User: I have a 65-residue minibinder against an acetyltransferase, a ribosomal protein N-acetylase from Desulfocurvibacter africanus. How does it sit?

Target: MAFPHEIETPRLRLVAGTPALAQAALQSPNRFAALLGAYPDPGWPTPIIGGALTYFADTLASHPERTGWLIWYVIRKSDPAGGRVIGSTGFNGMPDEDGSVRVGFSIVDTHRGHGYATEAVKAMMDWAFAHGAKRCYSQTFSENVSAIRVLEKCGMTFAGELEEGMVIYEKVKA

Starting design: SEEEQEKFAELLPELEELAERAKSEESKKLADRVFGLVWNLPEETALERFRRFVRKLREEVEEEQ

Predicted structure:
Amino acid sequence: MAFPHEIETPRLRLVAGTPALAQAALQSPNRFAALLGAYPDPGWPTPIIGGALTYFADTLASHPERTGWLIWYVIRKSDPAGGRVIGSTGFNGMPDEDGSVRVGFSIVDTHRGHGYATEAVKAMMDWAFAHGAKRCYSQTFSENVSAIRVLEKCGMTFAGELEEGMVIYEKVKA
Amino acid sequence: SEEEQEKFAELLPELEELAERAKSEESKKLADRVFGLVWNLPEETALERFRRFVRKLREEVEEEQ
């Protein structure tokens, strides 16, 4: 089955959530796996992504034109049965009027430390720049050293601080 | 956990409603940042941080009313 937006990396398939995929993820793990061609790790969805499944499903149903600019599923290709969903990546909407888009990731804890987040976010930013973004930014907290390292390895640079220890990293289209 | 997932799911509709009611640039920017917390959170403190930011947004939106 062809997806509207899918990216291949050396170890990953990244598949954009569509109205159908997001609805399936909310309703049935078996339906989700059948549509996606990969099945979720026992730790997927991570808790906050799991809590956001209704939000993604409702938003994509109401605004299917936002496909590609919300959740994407991170699939490790080496796993049997078409691969394993080991995390999520994506954005919080289409680029704003300045061409800026927020990007992020959430990898299942037992799969962290293998460079998957870096591999995924690099591909996401390339996709975003190819589809109209001029700037990608990402936020985390200053004590989240591992997330900061991912952003730095992706070529993002520190762009400022916000309240309560929040830090912003960014990359501008070359 | 499934319990944590359900607690996040309870907060998201409130976040959406507050974001629609936000009037000032400050409260709109805060709402946008809270939506961004779906990404890059340390799991150990994620729920507490999300709750705090939703509460902060609620207070700002209610002061604008």

Reply: All structures and binding outcomes here come from computational prediction, with nothing measured in an assay. The binder has three helices. Helix 1 lies along the target's P47 to Y55, while helices 2 and 3 reach the target's F141 and acidic E163 and E164. In the loop between those two helices, the binder's W39 nestles against the target's strands, and its N40 hydrogen-bonds to them. Each round makes swaps in the parent, the best design so far.

User: The first round is E16K with L41F. The binder's E16 rests on the target's Y55, and L41 on the target's F141. Is predicted binding worse or better?

Reply: Worse. K16 finds no lasting partner, while F41 still meets F141. Losing the Y55 contact or crowding the loop could each explain it.

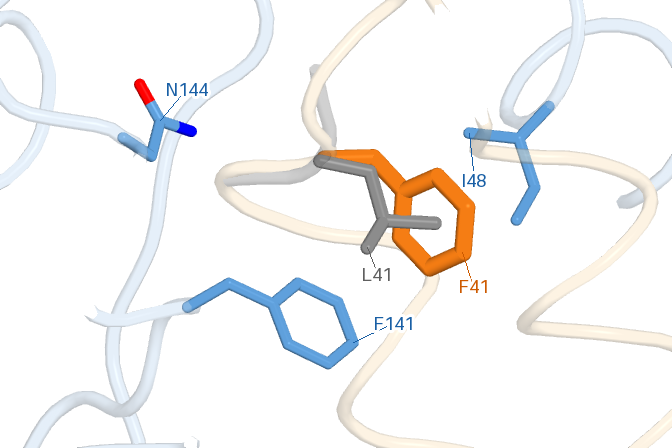
L41F near the target's I48, F141 and N144, with the old side chain gray, the new one orange and target residues blue. In every panel, a dashed line is a polar contact in that particular model; the text counts only contacts that most of the models share.

User: Any predicted binding penalty from E16R with L41E, replacing those same contacts to Y55 and F141?

Reply: Yes, a penalty. R16 only grazes the target's Y55, D58 and T59. E41 hydrogen-bonds to the target's T140, N144 and F141 backbone, but the binder's N40 loses its bond to T140. The new bonds may not repay the cost of taking a charge out of water, though either swap could be responsible.

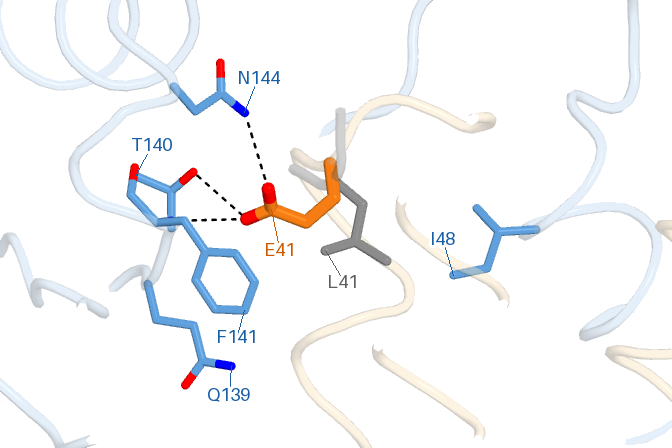
L41E beside the target's T140, F141 and N144.

User: The binder's F8 covers the target's P47 and I48, and F53 lies against F141, E164 and M166. Would I regret ordering F8Q with F53R?

Reply: Probably; predicted binding gets much worse. The binder has no reliable placement, so there are no new contacts to read. Making both hydrophobic side chains polar plausibly weakens two separate footholds.

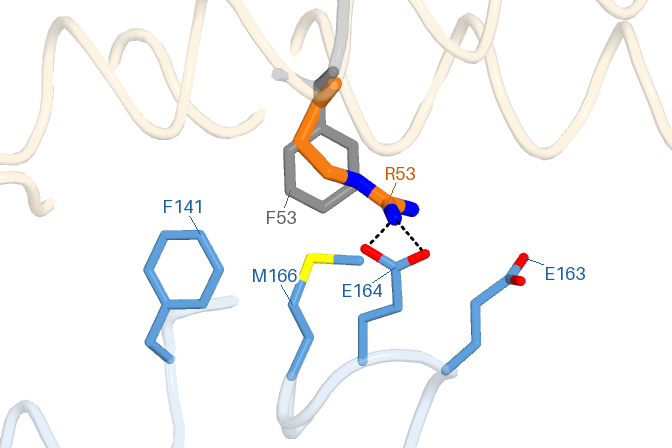
F53R with the target's F141, E163, E164 and M166.

User: Rate F8I with L41F, where the old residues touch the target's P47 and I48, and its F141, respectively: helps, hurts or neutral?

Reply: It hurts predicted binding badly. I8 keeps I48 but loses P47, and F41 leaves F141 for the target's R112 and N144. Both designs containing L41F fall behind, which hints that the ring suits this loop poorly, but neither isolates it.

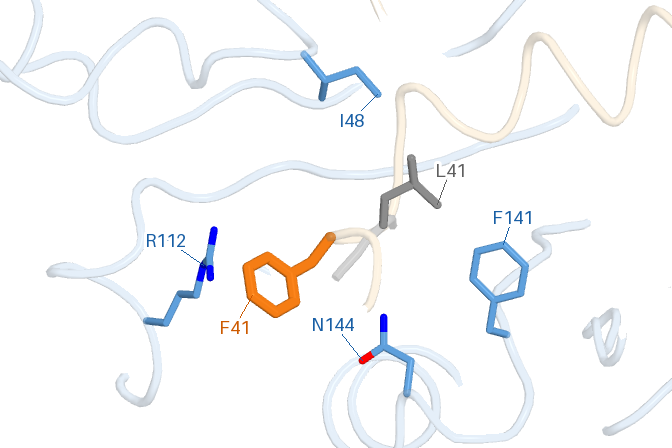
L41F among the target's I48, R112, F141 and N144.

User: The binder's N40 hydrogen-bonds to the target's F105, S138, Q139, T140 and N144, and E43 forms a salt bridge with R112. Is binding modelled as worse or better with N40M and E43I?

Reply: Far worse. M40 leans on F105 and T140, keeping only the backbone bond to N144, and I43 trades the salt bridge for contact with the target's P47. Methionine cannot replace asparagine's donor and acceptor groups, so I suspect the lost network, although the swaps come together.

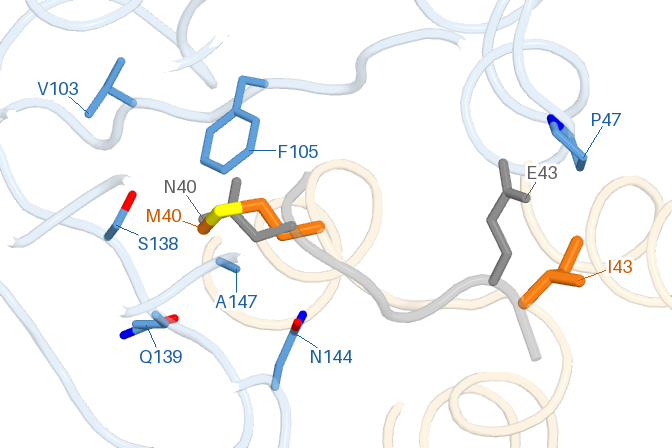
N40M and E43I, with target residues including P47, F105, S138, Q139 and N144.

User: The binder's R33 touches the target's L162, pairs with E163 and bonds to Q139 through its backbone. Any expected penalty from R33Y?

Reply: Yes, predicted binding drops. Y33 keeps the backbone bond and lies against the target's Q139, L162 and I168, without the salt bridge. A rigid ring may fit awkwardly here despite the added contact.

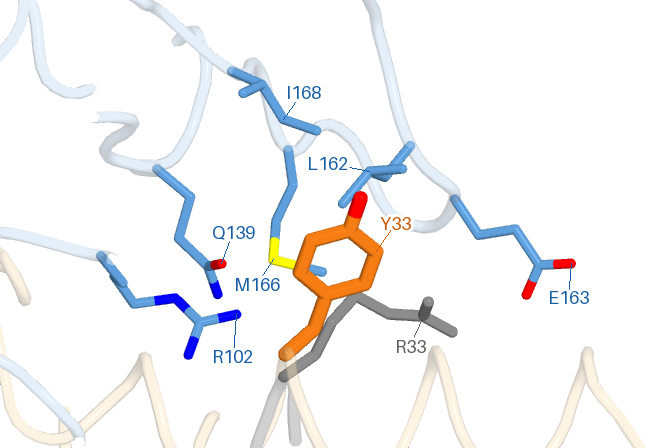
R33Y near the target's Q139, L162, E163 and I168.

User: The binder's E4 only brushes the target's P47, as L30 does E163. Are E4D and L30K swaps I'd regret?

Reply: Probably; binding is predicted to worsen. Both new residues remain marginal, and the binder's K56 switches its salt bridge from the target's E163 to E164. These contacts don't really explain the decline.

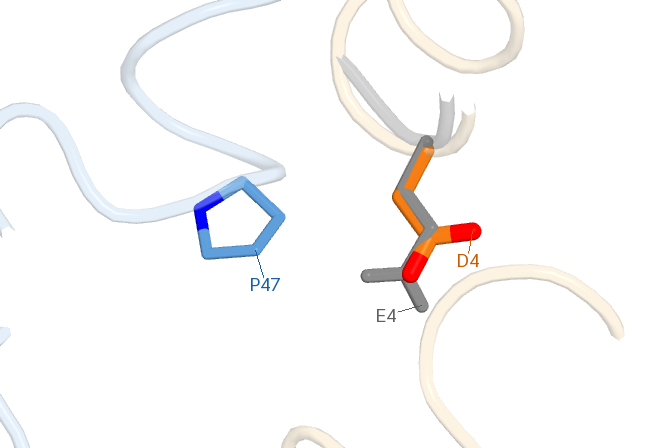
E4D beside the target's P47.

User: The binder's Q5 sits on the target's G50, and F8 on P47 and I48. How would you rate Q5T with F8I?

Reply: The pair helps predicted binding and becomes the parent. T5 keeps G50 and hydrogen-bonds to the P47 backbone, while I8 touches I48 and G51. The binder's V38, L41 and A46 now reach the target's I48, though its F50 loses that contact. Compact side chains may let the helices settle closer around this glycine-bearing surface. F8I also appears in an earlier setback, so the credit stays with the pair.

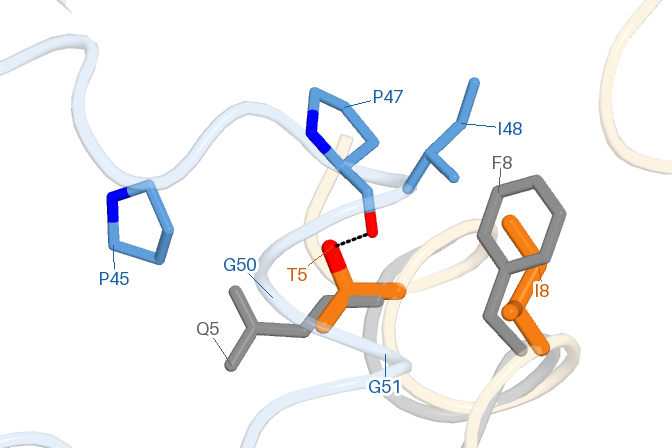
Q5T and F8I against the target's P47, I48, G50 and G51.

User: The binder's W39 contacts the target's I49, I71, S88 to G90, G104 and F105, and hydrogen-bonds to N92. Does predicted binding get worse or better with W39F?

Reply: Much worse. F39 stays in the pocket and picks up the target's F56, but loses I71 and N92. The binder's F35 also loses its backbone bond to N92, while D32 gains a bond there. The pocket likely needs tryptophan's larger ring and its NH donor.

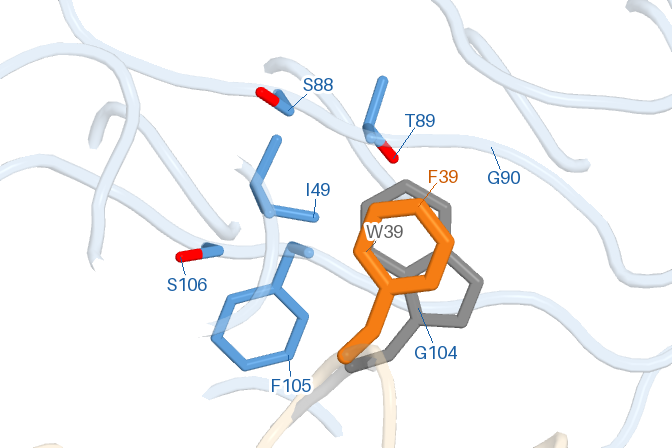
W39F among target residues including I49, S88, G90, G104 and F105.

User: The binder's F35 rests on the target's Y55, its backbone bonded to N92. Does F35Y carry a predicted penalty?

Reply: None to speak of, and no bonus either, so the parent stays. Y35 keeps both interactions, and its hydroxyl apparently adds nothing. Elsewhere, the binder's T5 loses its hydrogen bond and E16 slips off Y55.

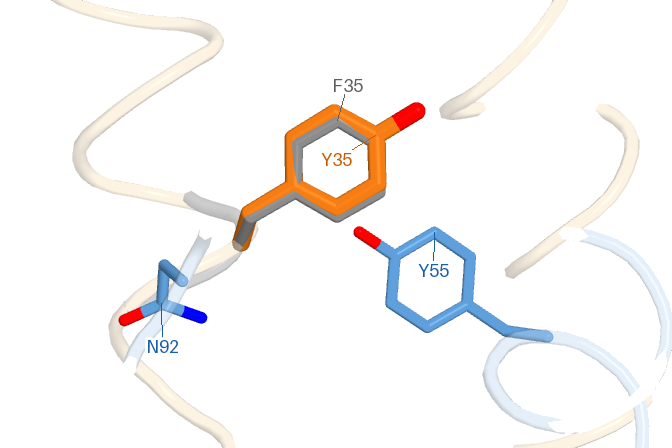
F35Y with the target's Y55 and N92.

User: The binder's R49 lies on the target's F141, forms a salt bridge with E143 and bonds to the E164 backbone. Would I regret R49M?

Reply: Probably; modelled binding gets worse. M49 keeps only F141, and the binder's L37 and F53 come away from that ring. Arginine seems to do two jobs, with its stem covering the ring and its charged tip holding the acidic rim.

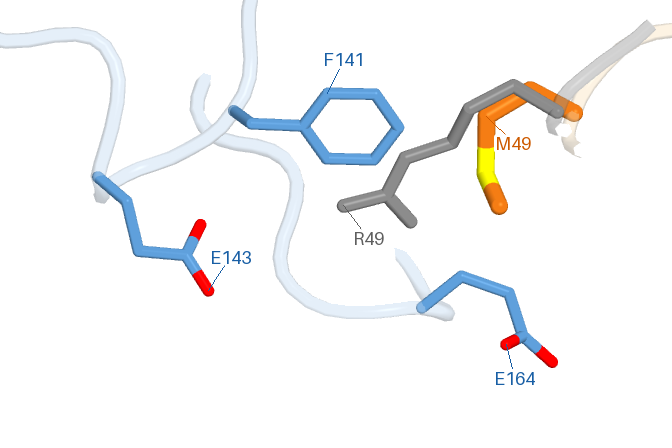
R49M near the target's F141, E143 and E164.

User: The binder's E16 touches the target's Y55, close to the similarly charged D58, and R52 pairs with E164. Do E16P and R52I help, hurt or do neither?

Reply: They hurt, with a large predicted loss. P16 still touches Y55, but I52 has no stable partner. Proline may distort helix 1, and the salt bridge is gone; the two effects can't be separated.

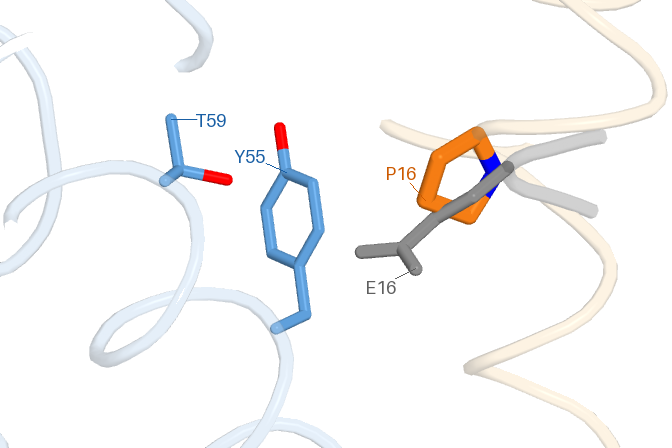
E16P beside the target's Y55 and T59.

User: In this parent, R33 touches the target's L162 and bonds to Q139, while F53 meets F141, E164 and M166. Is computed binding worse or better with R33S and F53L?

Reply: Far worse. S33 retains just the backbone bond, L53 loses F141, and the binder's W39 loses its bond to the target's N92. Shrinking both side chains probably leaves this hydrophobic patch poorly covered.

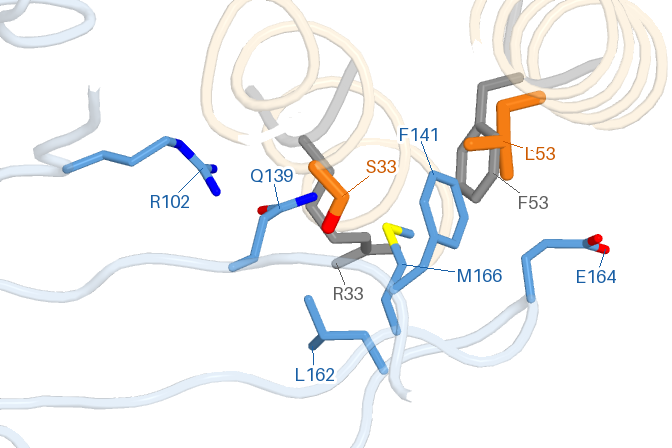
R33S and F53L with target residues including Q139, F141, L162 and M166.

User: The binder's V38 touches the target's I48. Any predicted penalty from V38Y?

Reply: Yes, a heavy one. Y38 extends to the target's A52 and Y55 as well, but the binder's W39 loses I71 and E16 loses Y55. The ring may be too bulky, pushing its neighbours out of place.

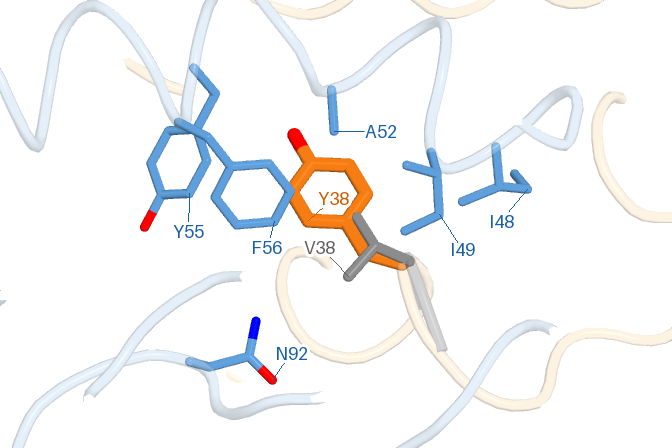
V38Y among the target's I48, A52, Y55 and F56.

User: Is V38I, replacing the same valine on the target's I48, something I'd regret ordering?

Reply: No, it improves predicted binding and becomes the parent. I38 contacts the target's A52, Y55 and F56 instead of I48, and the binder's L41 also leaves I48. Isoleucine keeps valine's branching and adds one carbon, which likely fills a space too tight for tyrosine.

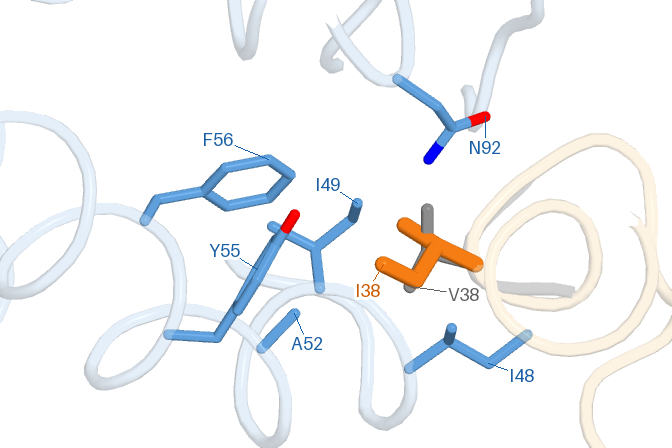
V38I among the target's I48, A52, Y55 and F56.

User: The binder's F50 now just skims the target's I48. What's your rating for F50M?

Reply: About neutral in the prediction, so it isn't kept. M50 makes no persistent contact, suggesting this position contributes little directly. The binder's T5 hydrogen bond and E43 salt bridge also disappear without an evident cost.

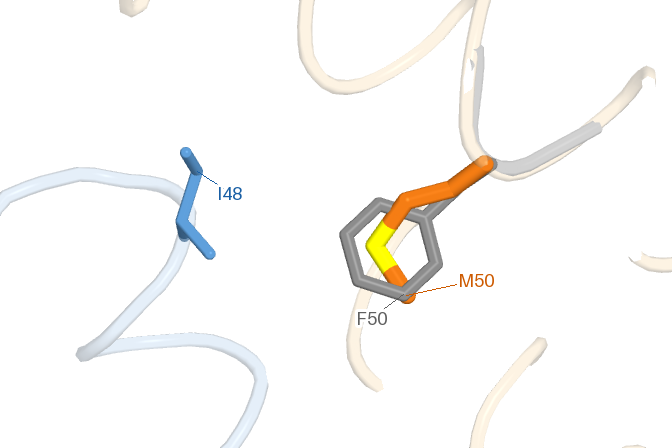
F50M near the target's I48.

User: The binder's L15 has no regular target contact. R33 here touches the target's L162 and M166, pairs with E163 and bonds to Q139. Is predicted binding worse or better with L15A and R33I?

Reply: Neither; it's essentially unchanged, and the parent stays. A15 remains off the interface, while I33 keeps everything but the salt bridge. That suggests nonpolar contact from a non-aromatic side chain matters more here than charge.

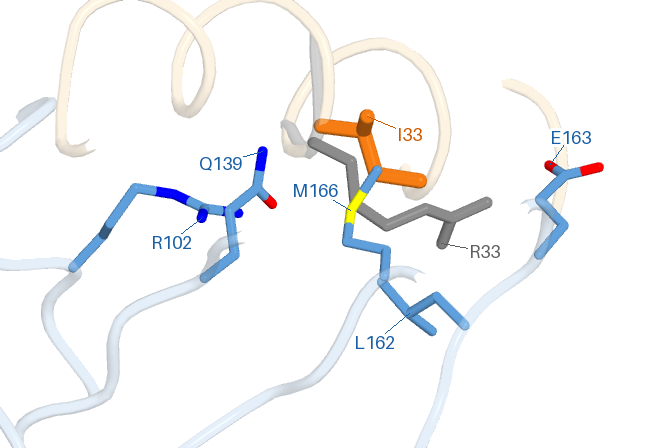
R33I with the target's Q139, L162, E163 and M166.

User: The binder's L12 touches the target's A52, and W39 fills its pocket, bonded to N92. Any expected penalty from L12I with W39F?

Reply: Yes, predicted binding is worse. I12 adds the target's Y55, while F39 again gains F56 and loses I71 and N92. Since W39F also hurts on its own, it is the likelier cause.

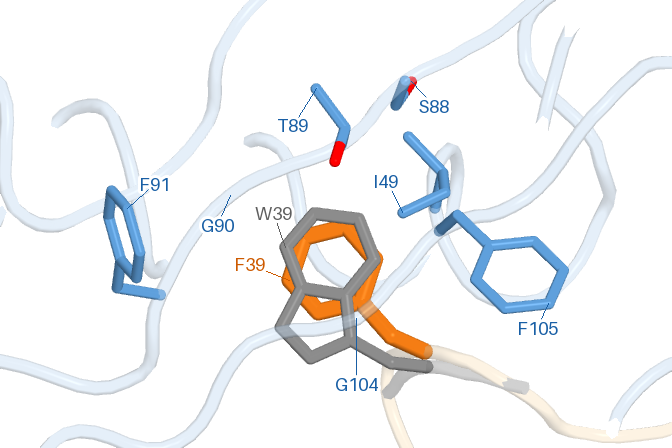
W39F with target residues including I49, G90, F91, G104 and F105.

User: Which design comes out best?

Reply: The one carrying Q5T, F8I and V38I. It has a confidently modelled interface and is predicted to bind far better than the start.

Final design: SEEETEKIAELLPELEELAERAKSEESKKLADRVFGLIWNLPEETALERFRRFVRKLREEVEEEQ

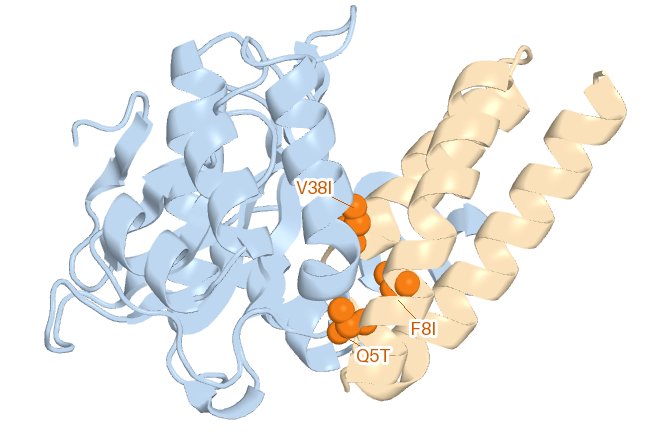
The final complex, with the target pale blue, the binder pale orange and side chains that differ from the start as orange spheres.

User: So what does this target want from a binder?

Reply: The predictions favor tryptophan at binder position 39, filling the pocket and bonding to the target's N92. Beside it they favor N40's hydrogen-bond network and leucine at 41, though both are only changed in pairs.

Against the target's P47 to F56, they favor compact side chains: T5 together with I8, and isoleucine at 38. Around the target's F141 and acidic rim, they favor R49 and, less directly, F53 and R52. Binder position 33 appears to accept arginine or isoleucine against the target's L162, while 15, 35 and 50 tolerate the swaps tried.

They argue against tyrosine at 33 or 38, phenylalanine at 39 and methionine at 49. Paired swaps also caution against replacing E16 or making both 8 and 53 polar. Extra contacts alone don't improve predicted binding; they seem to pay when the side chain fits without displacing its neighbours.